Antibody variants against a Paenibacillus carrier domain-containing protein

The target is a carrier domain-containing protein from Paenibacillus, modelled with this sequence: MNKFELVQSIISKIMNVPVEKVTLESVKSDFEHWDSLNQLNLVMELEAIFNVSIPIDEIANIDSVESILHILNSIHN

The starting antibody Fv, with each chain numbered sequentially, is: VH: QVQLVQSGAEVKKPGASVKVSCKAFGYTFFDYYIHWVRQAPGQGLEWVGWIYPQSGQTKYAQKFQGRVTMTRDTSISTAYMELSRLRSDDTAVYYCARRQLGGPPRYLDVWGQGTMVTVSS VL: DIQMTQSPSSVSASVGDRVTIACRASQDISNKLNWYQQRPGKAPQLLIYAASNLQSGVPSRFSGSGSGTDFTLTINSLQPEDFATYYCQQYDDPPLTFGGGTKLEIK

Every effect described here comes from comparing predicted complexes, so structures and outcomes alike are computed, not measured.

The first design carries heavy-chain Lys59Arg and scores about level with the starting antibody. In CDR-H2, Lys59 forms a salt bridge with target Glu25, and arginine forms the same bridge. Either positive side chain appears to serve. The starting antibody remains the reference, meaning the best design so far, on which each new mutation is made.

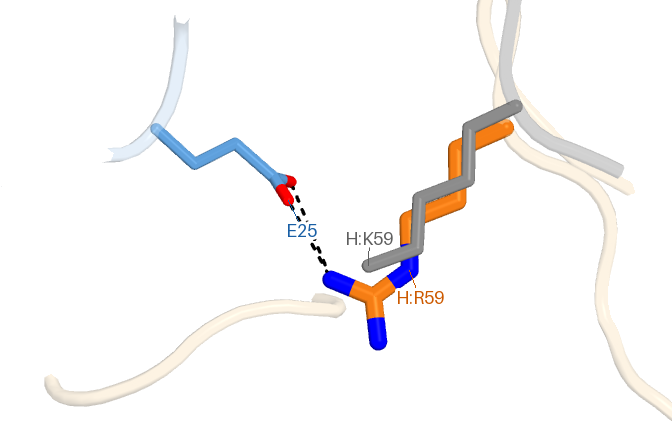
Heavy-chain Lys59Arg is shown beside target Glu25, with the old side chain in gray, the new one in orange and the target in blue. Dashes in these pictures mark polar contacts in a single prediction; the discussion ignores those that don't recur across predictions.

Heavy-chain Arg99Tyr underperforms the reference in silico and is dropped. Arg99, in CDR-H3, pairs its positive charge with target Glu66. Tyrosine is neutral and cannot make a salt bridge, which is the likely cost. The variant cannot be placed reliably on the target, so what the tyrosine does instead is unknown.

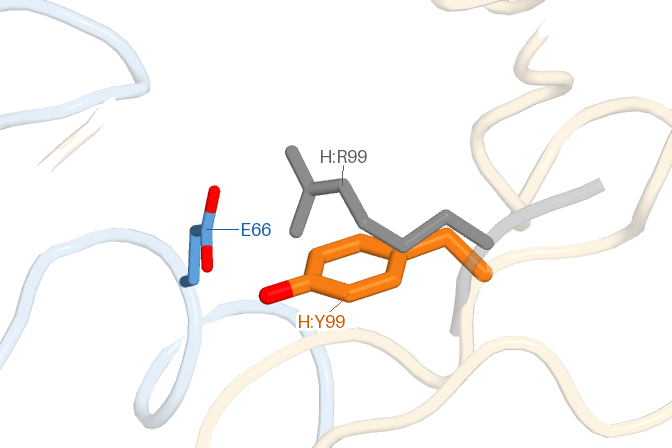
Heavy-chain Arg99Tyr is shown with target Glu66.

Heavy-chain Trp50Leu is predicted to be harmful, and the reference stands. The broad indole of this CDR-H2 tryptophan lies against target Leu24 and Glu25. Leucine is also hydrophobic, but it probably covers too little of that surface, although its modelled position is too uncertain to confirm this.

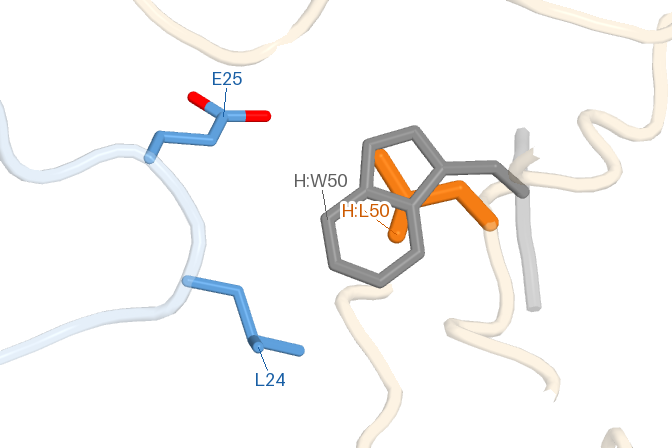
Heavy-chain Trp50Leu appears next to target Leu24 and Glu25.

With heavy-chain Tyr33His, the design scores below the reference and is set aside. Tyr33 does two jobs in CDR-H1: it rests against target Leu24 and Glu66, and it hydrogen bonds to that same glutamate. No dependable arrangement emerges for histidine. Its shorter side chain may be unable to supply both the packing and the bond.

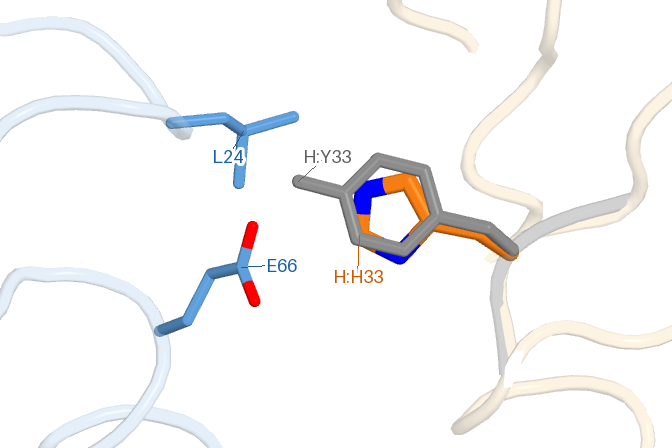
Heavy-chain Tyr33His is laid onto the earlier design's pose, with target Leu24 and Glu66.

Heavy-chain Tyr52Leu underperforms in silico, so tyrosine stays. This CDR-H2 residue sits against target Leu24 and Leu69, a small hydrophobic patch formed where a loop lies near a helix. The variant's contacts are uncertain, but the result suggests that hydrophobicity alone is insufficient and that the size and flat shape of the tyrosine matter.

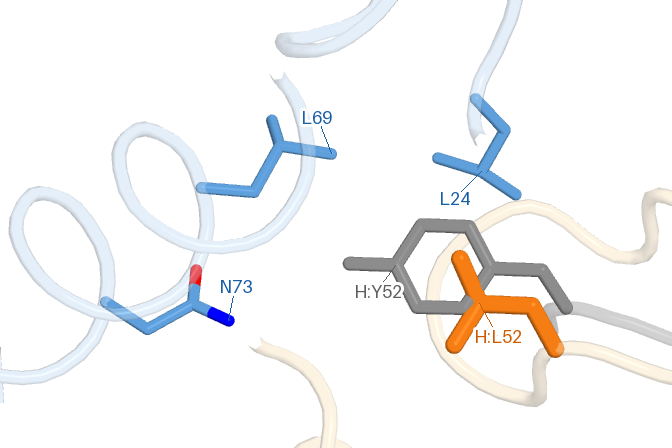
Heavy-chain Tyr52Leu is drawn with target Leu24, Leu69 and Asn73.

The next design, heavy-chain Leu101His, scores below the reference and is not kept. From CDR-H3, Leu101 nestles against Glu66, Leu69 and His70 along one face of a target helix. A polar, rigid imidazole plausibly fits this surface less well than an aliphatic side chain, though the prediction gives no trustworthy placement for it.

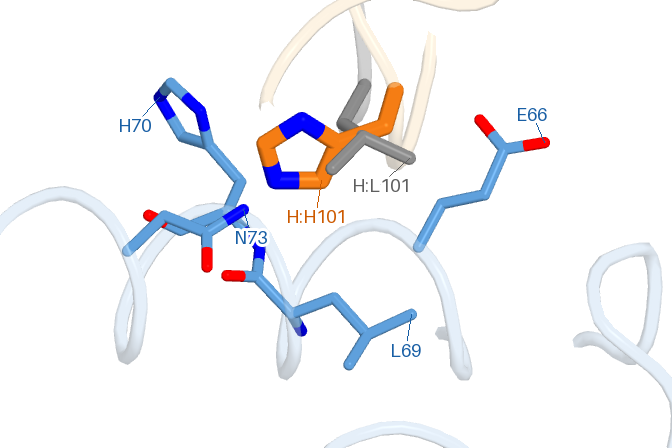
Heavy-chain Leu101His is overlaid on the earlier design's pose, with target Glu66, Leu69, His70 and Asn73.

Heavy-chain Gly102Lys is predicted to be harmful and is discarded. This CDR-H3 glycine only grazes target Glu66, Ser67 and His70. A lysine could in principle pair with the glutamate, but the variant settles into no clear binding geometry. There may be no room for a long side chain, or the loop may need the backbone freedom of glycine.

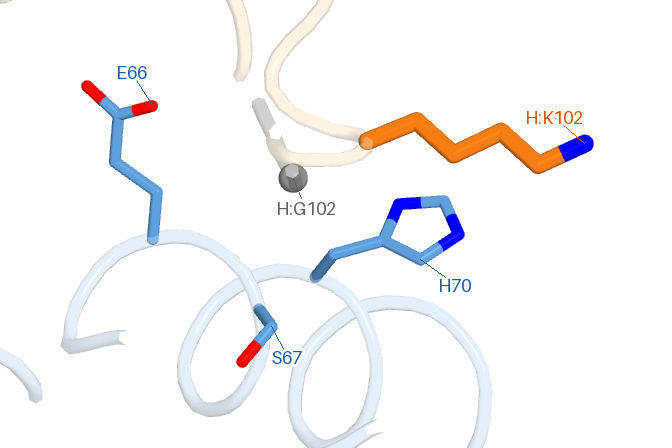
Heavy-chain Gly102Lys is shown near target Glu66, Ser67 and His70.

The design with heavy-chain Arg99Thr underperforms the reference in silico, and arginine is retained. Threonine is short and uncharged, so it cannot reproduce the salt bridge to target Glu66, and its own contacts are unresolved. A large neutral residue and a small one have now both scored lower here, which points to a need for arginine's charge and reach.

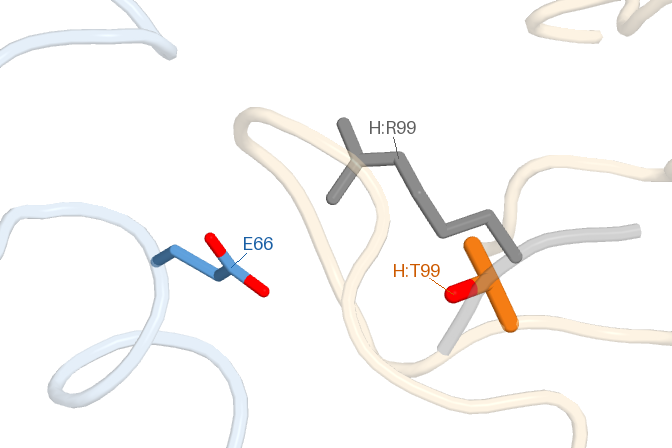
Heavy-chain Arg99Thr is drawn beside target Glu66.

Heavy-chain Tyr33Lys scores below the reference and goes no further. Lysine offers a positive charge near target Glu66, but it gives up the ring that lies against that residue and target Leu24. The new complex is poorly defined. Taken with the histidine result, this suggests that the position depends on tyrosine's combination of a ring and a distant hydroxyl.

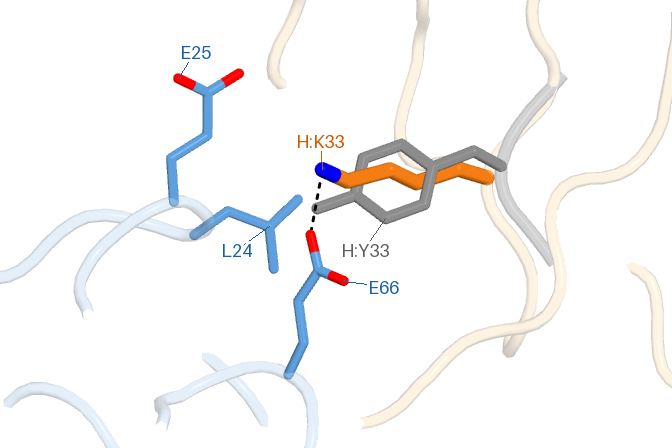
Heavy-chain Tyr33Lys appears with target Leu24, Glu25 and Glu66.

Heavy-chain Tyr52Val is predicted to be harmful, leaving the reference unchanged. Valine is even smaller than the leucine tried earlier and probably cannot span target Leu24 and Leu69 as tyrosine does. That reading rests on the original contacts, because the variant has no reliable placement.

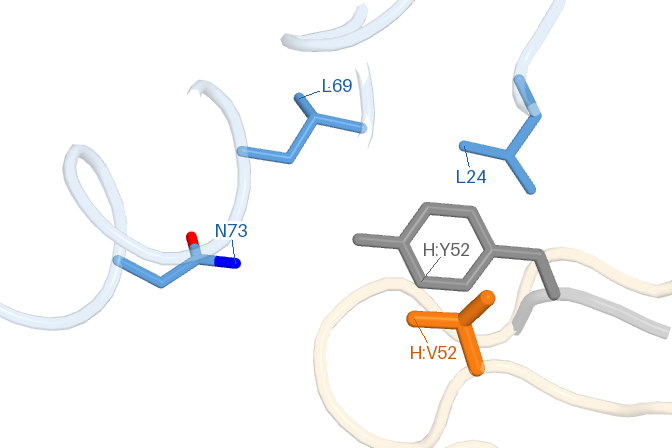
Heavy-chain Tyr52Val is shown with target Leu24, Leu69 and Asn73.

With heavy-chain Gln100Thr, the design underperforms in silico and is dropped. Gln100, in CDR-H3, makes only glancing contact with target Glu66 and His70, and the position of the threonine is uncertain. The contacts do not explain this result. One possibility is that a beta-branched residue disturbs the loop between heavy-chain Arg99 and Leu101.

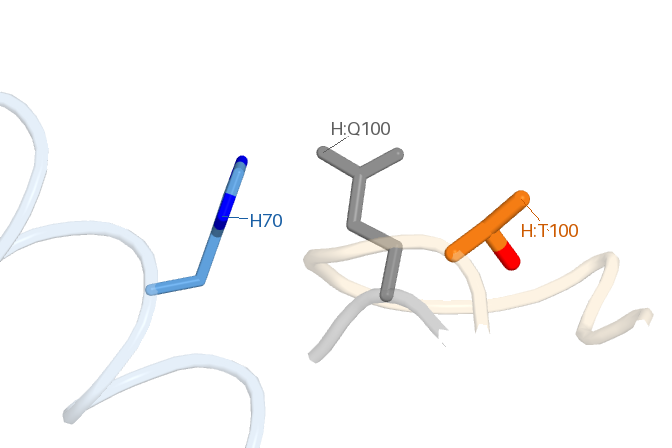
Heavy-chain Gln100Thr is laid onto the earlier design's pose, beside target His70.

Heavy-chain Gln54Thr scores below the reference, so glutamine stays. From CDR-H2, Gln54 leans against target Lys3 and hydrogen bonds to target Asn73. Threonine is polar too, but it is shorter and may not reach this part of the target. The prediction leaves its actual contacts in doubt.

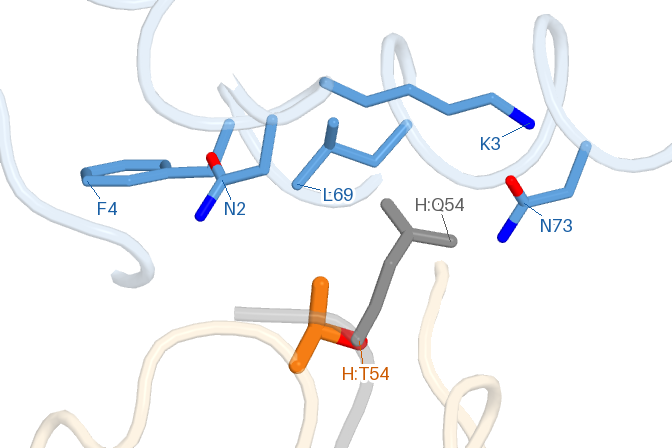
Heavy-chain Gln54Thr is drawn among target Asn2, Lys3, Phe4, Leu69 and Asn73.

Heavy-chain Thr28Asn outperforms the reference in silico by a wide margin and becomes the new reference. Thr28, in CDR-H1, has no consistent contact with the target, and asparagine only brushes target Asn73 and Asn77. The clearer changes occur nearby: the backbone of heavy-chain Phe30 gains a hydrogen bond to target Asn73, and heavy-chain Asp31 gains one to target His70.

Meanwhile, heavy-chain Trp50 loses its contact with target Glu25, and heavy-chain Gln54 loses its hydrogen bond to target Asn73. A reasonable inference is that asparagine helps CDR-H1 settle against the end of the target's last helix. A mutation can thus matter through its neighbours while making little contact itself.

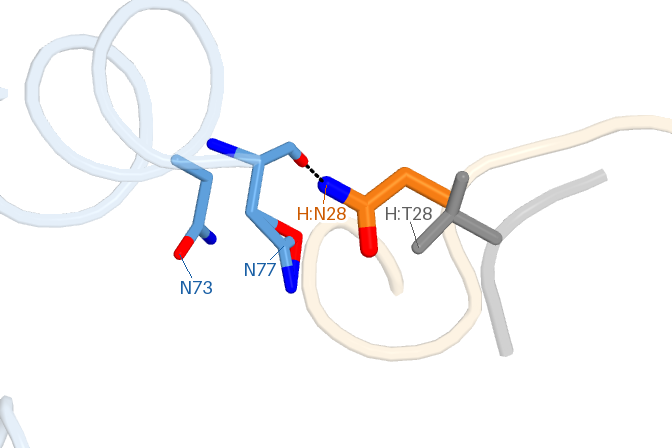
Heavy-chain Thr28Asn is shown with target Asn73 and Asn77.

Made on this Asn28 reference, heavy-chain Tyr52His scores far below it and is rejected. Histidine keeps an aromatic ring where tyrosine meets target Leu24 and Leu69, but that ring is smaller and more polar, and the variant cannot be positioned with confidence. With leucine and valine also scoring lower, this hydrophobic patch seems to favor a large aromatic side chain.

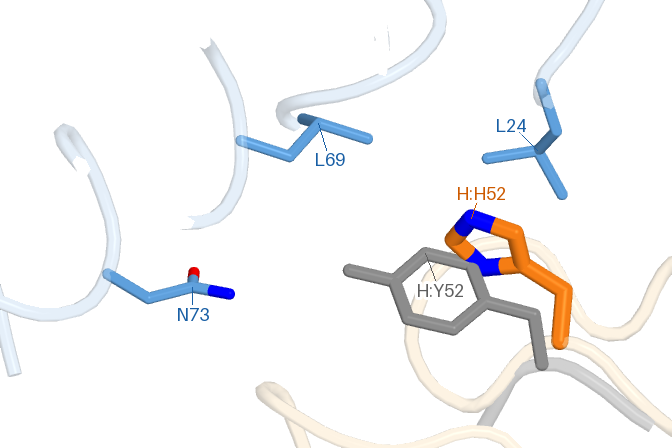
Heavy-chain Tyr52His is overlaid on the earlier design's pose, with target Leu24, Leu69 and Asn73.

Light-chain Pro94Tyr is predicted to be helpful, and it joins heavy-chain Asn28 in the reference. The proline, in CDR-L3, makes no lasting contact with the target. The much longer tyrosine reaches target Glu25, lying against it and forming a hydrogen bond, a natural pairing for a phenol and a carboxylate.

The surrounding network shifts as well. Heavy-chain Lys59 gives up its salt bridge to target Glu25, while heavy-chain Arg99 gains one and heavy-chain Arg106 comes to rest against the same glutamate. The backbone of heavy-chain Gly103 also gains a hydrogen bond to target Glu66. The benefit probably reflects both the tyrosine's own contacts and this closer engagement of CDR-H3.

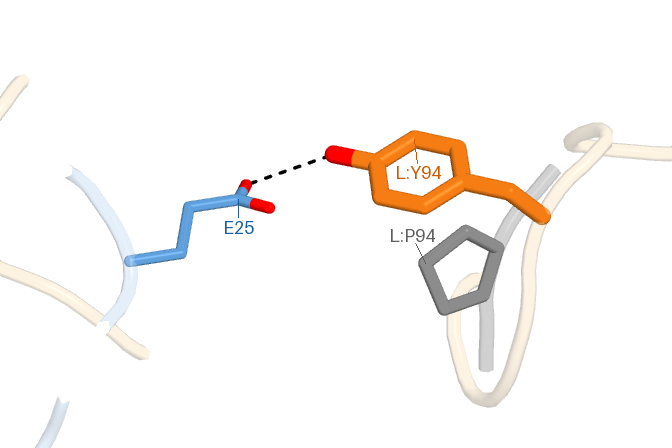
Light-chain Pro94Tyr appears beside target Glu25.

The design with heavy-chain Phe30Leu greatly underperforms the updated reference in silico and is not carried forward. Phe30, in CDR-H1, hydrogen bonds to target Asn73 through its backbone, whereas leucine has no persistent target contact. Leucine has the same backbone atoms, so the effect is presumably indirect: the phenyl ring may support the loop shape that presents them to the target.

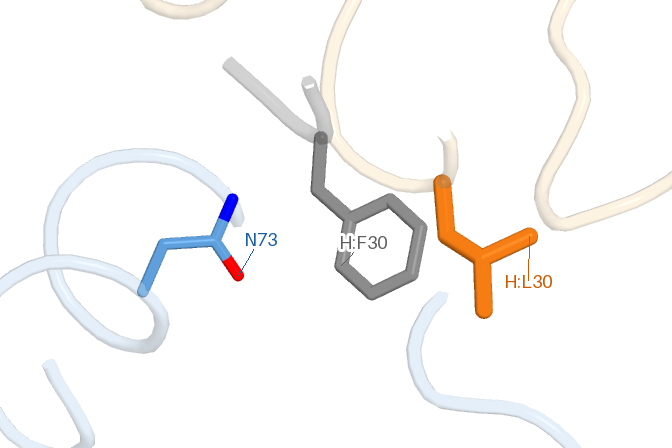
Heavy-chain Phe30Leu is drawn with target Asn73.

Heavy-chain Asp31Leu is predicted to be very harmful, and aspartate is kept. In the reference, this CDR-H1 residue hydrogen bonds to target His70 and Asn73. Leucine's side chain can form neither bond and retains only a faint contact with the histidine. The bond from heavy-chain Phe30 to target Asn73 also disappears, as does the contact of heavy-chain Gln54 with target Lys3. The aspartate therefore appears to steady this whole polar edge of the interface.

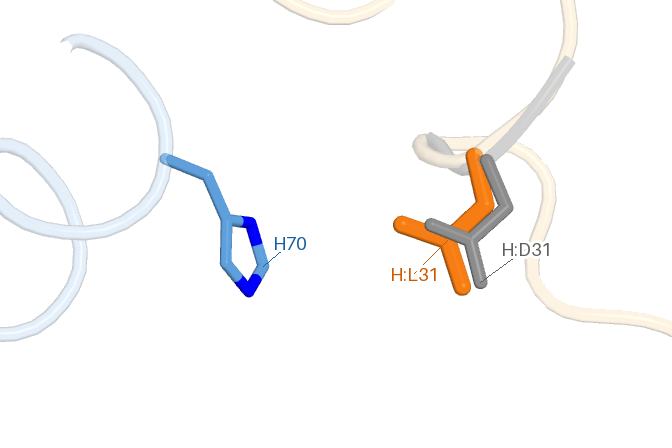
Heavy-chain Asp31Leu is shown beside target His70, with the old binder laid onto the new pose.

Heavy-chain Gln54Glu scores above the reference and is adopted. Glutamate has nearly the same shape as glutamine, so it preserves the contact with target Lys3, and its negative charge adds a salt bridge to that lysine. Elsewhere, heavy-chain Asn28 gains a hydrogen bond to the backbone of target Asn77, and heavy-chain Asp31 now fits closely against target His70. Set beside the threonine result, this suggests that length secures the contact at position 54 and complementary charge improves it.

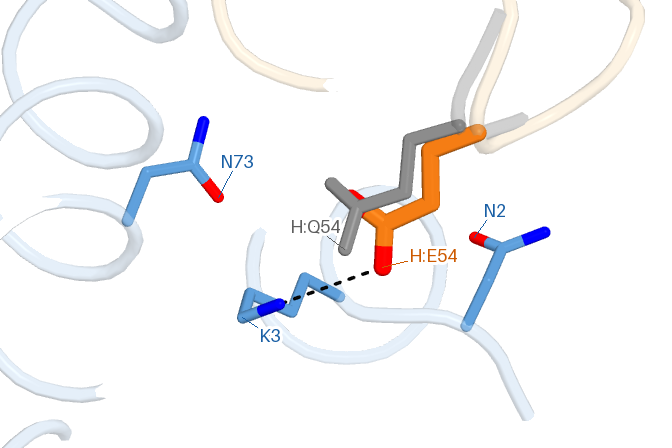
Heavy-chain Gln54Glu is drawn with target Asn2, Lys3 and Asn73.

The best design overall is heavy-chain Thr28Asn + heavy-chain Gln54Glu + light-chain Pro94Tyr. It scores far above the starting antibody, and its interface is predicted with confidence.

Its sequence is: VH: QVQLVQSGAEVKKPGASVKVSCKAFGYNFFDYYIHWVRQAPGQGLEWVGWIYPESGQTKYAQKFQGRVTMTRDTSISTAYMELSRLRSDDTAVYYCARRQLGGPPRYLDVWGQGTMVTVSS VL: DIQMTQSPSSVSASVGDRVTIACRASQDISNKLNWYQQRPGKAPQLLIYAASNLQSGVPSRFSGSGSGTDFTLTINSLQPEDFATYYCQQYDDYPLTFGGGTKLEIK

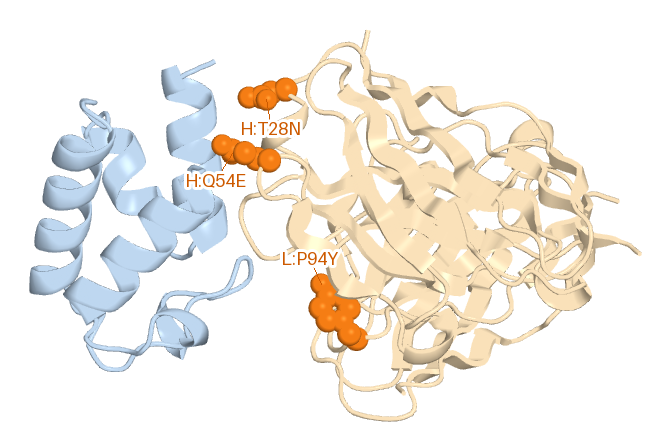
The whole final complex is shown with the target in pale blue, the binder in pale orange and the side chains that differ from the start as orange spheres.

Against this target, the predictions favor a binder that surrounds target Glu25 and Glu66 with positive charges and hydrogen bond donors. In the best design, heavy-chain Arg99 and Arg106 each bridge to both glutamates. Light-chain Tyr94 bonds to target Glu25, while heavy-chain Tyr33 and the backbones of heavy-chain Gly102 and Gly103 bond to target Glu66. At heavy-chain position 59, lysine and arginine score alike in the starting antibody.

On the hydrophobic surface, the predictions favor large aromatic side chains, with heavy-chain Tyr33, Trp50 and Tyr52 gathered around target Leu24, and an aliphatic one, heavy-chain Leu101, against the helix at target Leu69. At the polar edge, they favor heavy-chain Asn28, Phe30 and Asp31, which together supply hydrogen bonds to target His70, Asn73 and Asn77, and a long acidic residue at heavy-chain position 54 facing target Lys3.

The changes to avoid, as modelled, all lie in the heavy chain: replacing the aromatic residues with smaller or nonaromatic ones, neutralizing Arg99, making Asp31 hydrophobic or Leu101 polar, and shortening residue 54. Caution also extends to heavy-chain Phe30, Gln100 and Gly102, where substitutions are predicted to be harmful even though these residues offer the target little side-chain contact.